The target was the bacterial RQC P-site tRNA stabilizing factor.

Target sequence: MRLDKFLKVSRLIKRRTVANEACDAGRVLVNGKTAKASLNVKNGDILEIQFGNKTVKAEILDVKDTAKKDEAKELFRYL

Starting nanobody, numbered sequentially along the chain: QVQLVESGGGLVQAGASLRLSCAASGSIDSFDLFVMGWYRQAPGKQRELVAAIYSVGDYTNYADSVKGRFTISRDRAKNMVYLQMNSLKPEDTAVYYCNFSGLRDGGGYDSWGQGTQVTVSS

Every structure and every effect on binding described here came from computation, and none was measured in an experiment.

The first variant carried G107D in the binder's CDR3, where the glycine only grazed the target's R27. Upon this edit, the complex was predicted to form less readily than with the parent (the best design so far, here the starting nanobody). Aspartate might seem a natural partner for arginine, but the variant could not be placed reliably on the target, and the edit was dropped.

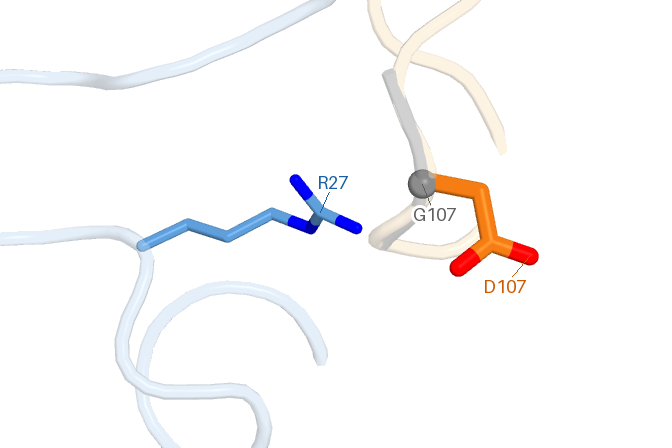
G107D beside the target's R27, with the old side chain in gray, the new one in orange and target residues in blue. In every panel, a dashed line is a polar contact in that particular model; the discussion ignores those that don't recur across predictions.

D32Q changed a CDR1 aspartate that lay against the target's I13, K14, R15 and V18, hydrogen-bonded to the backbone of K14 and R15, and formed a salt bridge with R15. With glutamine there, predicted engagement was impaired, and the binder's position became uncertain. Glutamine can hydrogen-bond, but it is longer and neutral, so it probably suited this positively charged loop less well.

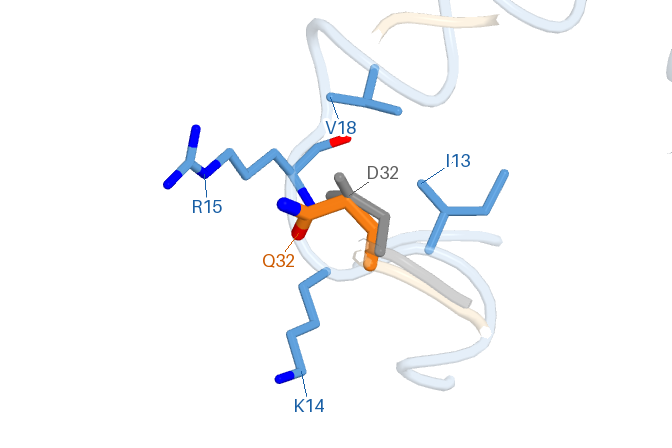
D32Q with the target's I13, K14, R15 and V18.

G107W put the largest side chain in place of the glycine near the target's R27. Relative to the parent, it made the nanobody a poorer predicted binder. The tryptophan still only skimmed R27, so it seems to have given up glycine's flexibility for little in return.

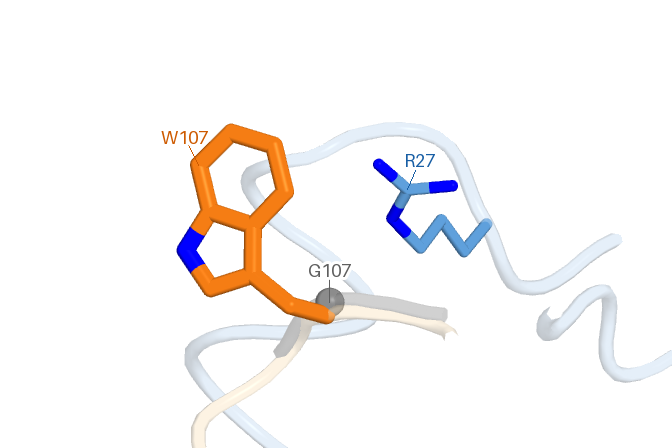
G107W next to the target's R27.

D32L replaced the aspartate paired with the target's R15 by a hydrophobic residue of similar shape. This variant performed worse than the parent in the predictions and had no dependable pose. Leucine's side chain can form neither a salt bridge nor a hydrogen bond, which may explain the loss.

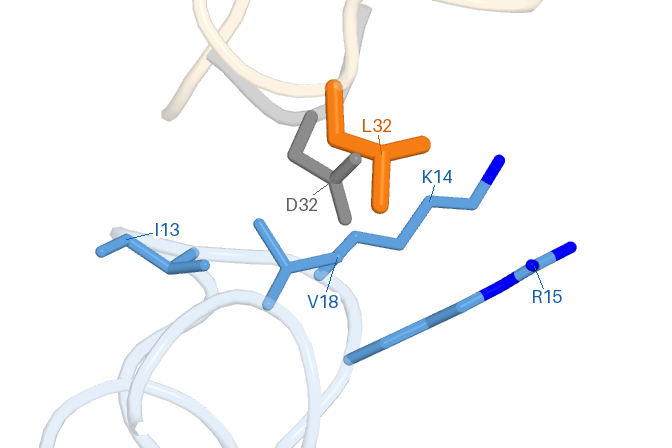
D32L among the target's I13, K14, R15 and V18.

F31Y added a hydroxyl to a CDR1 ring that made only glancing contact with the target's K14. Upon this edit, the modelled complex formed more readily, and the variant became the parent. The tyrosine itself still hardly met K14, but hydrogen bonds appeared elsewhere, from the binder's N99 to the target's K54 and from the backbone of the binder's G106 to the target's E21. Any benefit was probably indirect, through a small shift in how the binder sat.

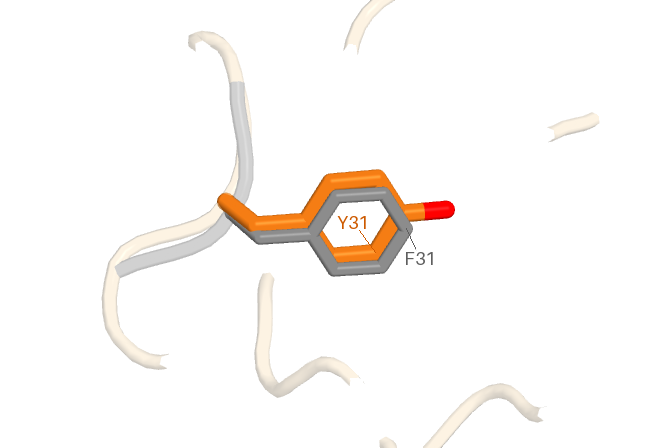
F31Y, with no target residue close enough to be drawn.

R104G removed a CDR3 side chain that just brushed the target's V18. Engagement was predicted to be roughly preserved, and the parent stayed as it was. The glycine lay at the fringe of the target's R15 and V18, and a few contacts elsewhere lapsed, including that of the binder's L103 with V18. The arginine apparently contributed little.

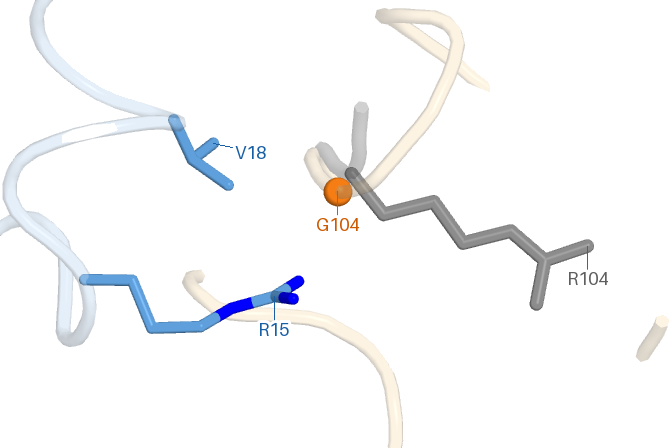
R104G near the target's R15 and V18.

L103T altered a CDR3 leucine that rested on a hydrophobic patch formed by the target's I13, V18 and F51. Relative to the parent, the result was a far poorer predicted binder, with no trustworthy placement. Threonine is shorter, polar and branched close to the backbone, so it probably could not cover the patch.

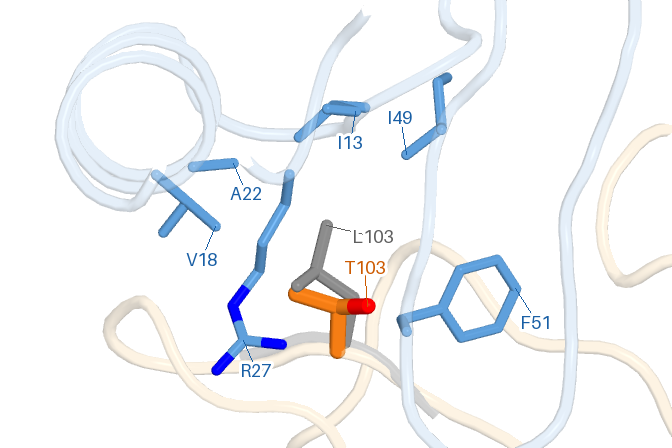
L103T laid onto the parent's pose, with the target's I13, V18, A22, R27, I49 and F51.

G107E put a longer acid at the glycine on the edge of the target's R27. The variant was computed to perform worse than the parent. That was despite a salt bridge from the glutamate to R27 and a new contact between the binder's L103 and the target's A22. An exposed salt bridge is often worth little, and this one may not have repaid the loss of glycine.

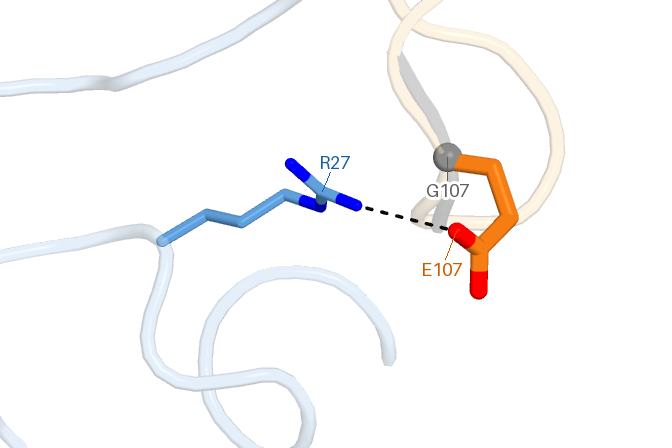
G107E and the target's R27.

D32Y swapped the aspartate that held the target's K14, R15 and V18 for an aromatic residue. Upon this edit, the complex was predicted to form far less readily, and no clear binding arrangement emerged. Like glutamine and leucine, tyrosine lacks the negative charge, and its bulk may have added to the cost.

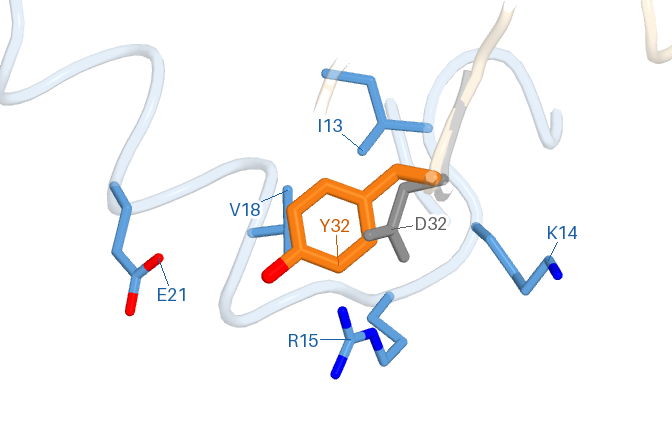
D32Y laid onto the parent's pose, with the target's I13, K14, R15, V18 and E21.

G107Q tried a neutral polar side chain at the glycine bordering the target's R27. Predicted engagement was severely impaired, and the pose was unreliable. Glutamine would limit the loop's freedom much as glutamate did, perhaps without the partial compensation of a charge pair.

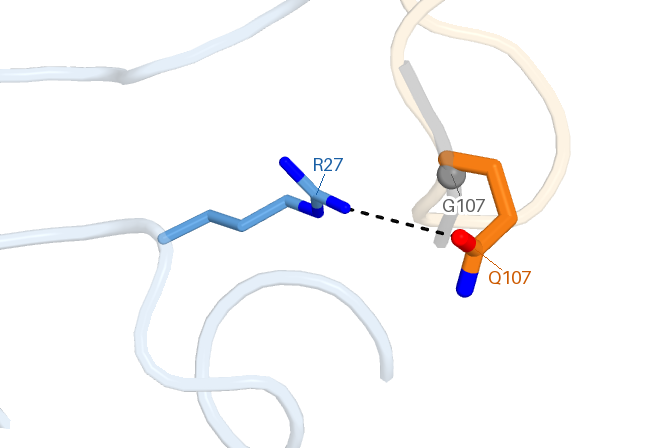
G107Q alongside the target's R27.

G107D returned, now in the parent carrying F31Y, where the glycine still made only faint contact with the target's R27. The edit made the nanobody a poorer predicted binder. This time the aspartate formed a salt bridge with R27, but the backbone hydrogen bond from the binder's G106 to the target's E21 disappeared. Acidic, neutral and aromatic replacements had all fallen short, suggesting that the loop relied on a backbone shape that glycine adopts most easily.

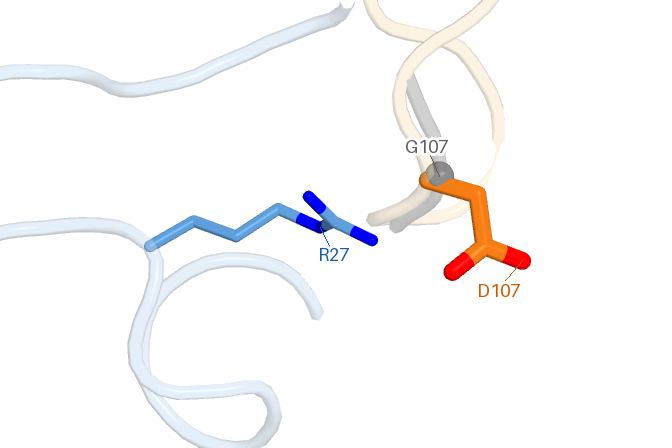
G107D in the F31Y background, with the target's R27.

V35A+G108S combined two edits. The CDR1 valine had leaned on the target's F51 and K54, while the CDR3 glycine had lightly touched the target's R27, F51 and G52. This variant performed better than the parent in the predictions, and both edits were carried forward.

The alanine kept both of the valine's partners, and the serine settled against F51 and hydrogen-bonded to R27 and the backbone of G52. The binder's Y39 moved its hydrogen bond from the target's K54 to N53, and the binder's Y54 traded contact with the target's Y78 for F51. A smaller residue at 35 may have allowed a closer fit while the serine added polar anchors, but neither edit was tested alone, so the credit cannot be assigned.

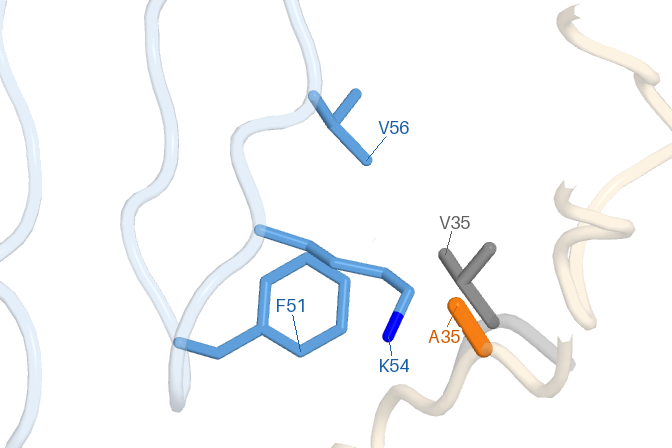
V35A with the target's F51, K54 and V56.

S101W enlarged a CDR3 serine that sat against the target's F51 and K54 and hydrogen-bonded to N53 and K54. Upon this edit, the complex was expected to form far less readily, and the binder could not be positioned with confidence. Tryptophan probably had too little room there, and it also removed the serine's hydroxyl.

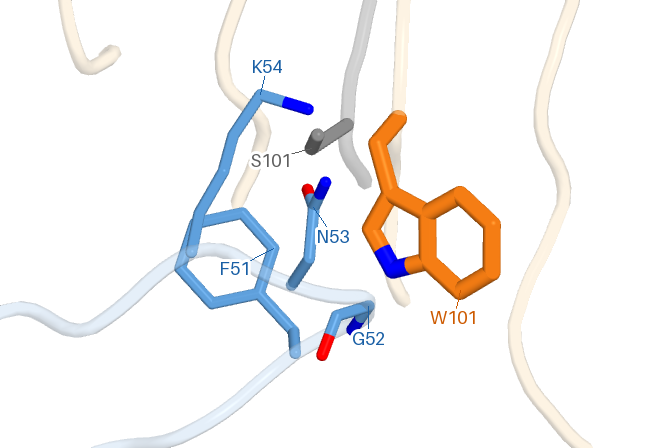
S101W with the target's F51, G52, N53 and K54.

Y31R changed the CDR1 tyrosine, whose backbone by now hydrogen-bonded to the target's K14. With arginine there, predicted engagement was greatly impaired. The new residue bonded to K14 backbone to backbone and lay along K14 and R15, bringing its positive charge close to that of R15. The binder's D29 and D32 both lost their hydrogen bonds to K14. Charge repulsion and a rearranged CDR1 were the likely causes.

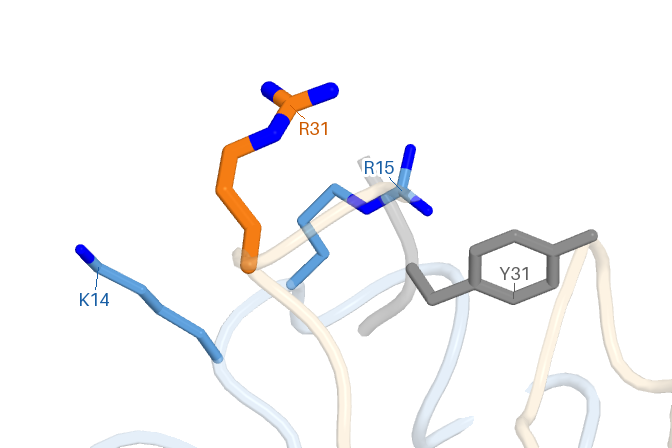
Y31R with the target's K14 and R15, the old binder laid onto the new pose.

F34G removed a CDR1 ring that had only marginal contact with the target's F51. Relative to the parent, it made the nanobody a better predicted binder, and the edit was kept. The glycine hardly touched F51 either, but the binder's Y54 gained a hydrogen bond to the backbone of the target's T55, and the binder's Y39 and S101 switched their bonds from the side chain of the target's N53 to its backbone. Losing the ring may have let the binder settle better along this stretch.

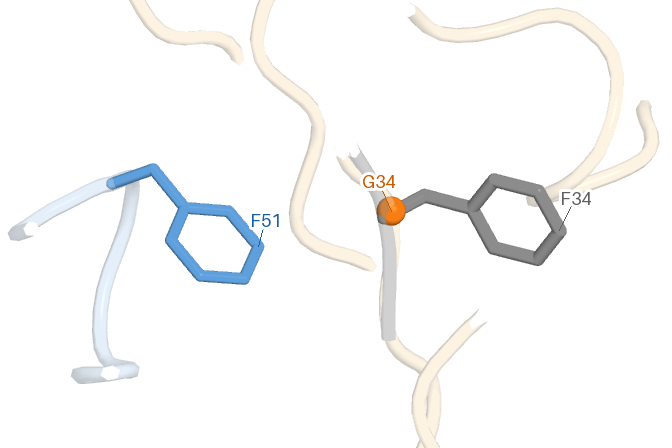
F34G near the target's F51.

L103I exchanged the leucine spanning the target's I13, V18 and F51 for its isomer. The variant was predicted to perform worse than the parent. Isoleucine reached only F51, and the bonds from the binder's Y54 and S101 to the target's backbone were lost. Like threonine, it branches next to the backbone, so shape seemed to matter here as well as hydrophobicity.

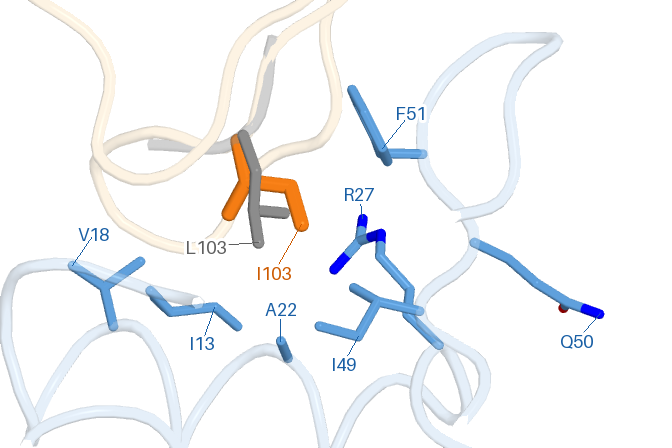
L103I with the target's I13, V18, A22, R27, I49, Q50 and F51.

D32Y was tried again in the current parent, whose aspartate still gripped the target's K14, R15 and V18. Upon this edit, the modelled complex formed far less readily. Tyrosine kept the backbone bond to K14, touched R15 and V18, and even hydrogen-bonded to R15, but the salt bridge was gone. The binder's Y31, S101 and L103 each lost a contact too. A neutral hydrogen bond was apparently no substitute for the charge pair.

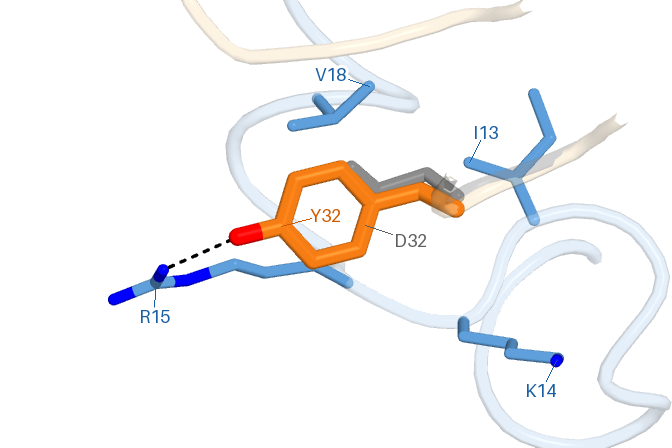
D32Y in the updated parent, with the target's I13, K14, R15 and V18.

D32L was also revisited in this parent, again replacing the acidic partner of the target's R15. Predicted engagement was sharply impaired, and no reliable pose was found. Every replacement at this position had removed the charge and fared worse, which pointed to the salt bridge as a likely anchor.

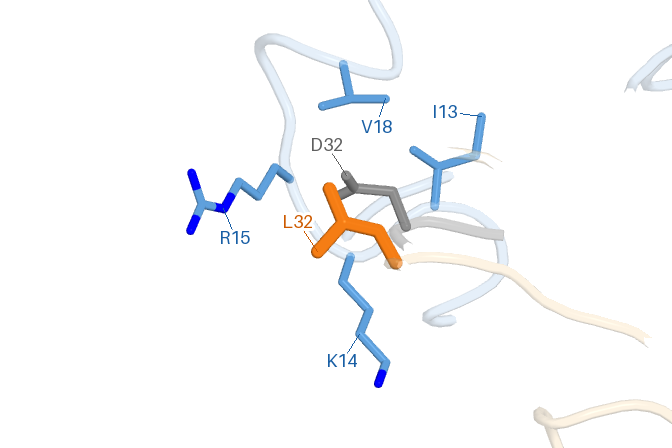
D32L in the updated parent, with the target's I13, K14, R15 and V18.

The best design overall carried F31Y+F34G+V35A+G108S. It was predicted to bind far better than the starting nanobody, and its interface was modelled with confidence.

Final sequence: QVQLVESGGGLVQAGASLRLSCAASGSIDSYDLGAMGWYRQAPGKQRELVAAIYSVGDYTNYADSVKGRFTISRDRAKNMVYLQMNSLKPEDTAVYYCNFSGLRDGGSYDSWGQGTQVTVSS

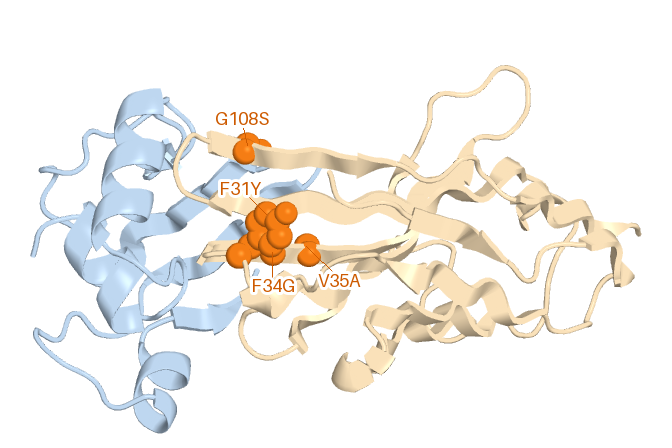
The whole final complex, with the target in pale blue, the binder in pale orange and the side chains that differ from the start as orange spheres.

The predictions favored a binder that met the target's basic K14 and R15 loop with an aspartate at position 32, and covered the target's I13, V18 and F51 with a leucine at 103. Around the target's F51 to K54, they favored small residues: serine at 101, glycine at 34, and alanine at 35 together with serine at 108. Tyrosine was preferred at 31 and glycine at 107, while 104 tolerated losing its side chain. In the final model, the binder's L33, Y54, V56 and Y59 also covered the target's strand surface at I49, F51, V56 and Y78, and the binder's D105 paired with the target's R15, though none of these was varied.

The edits to avoid, on these predictions, were a neutral residue at 32, a positive charge at 31, bulk at 101, threonine or isoleucine at 103, and any of the side chains tried at 107, even those that formed a salt bridge with the target's R27.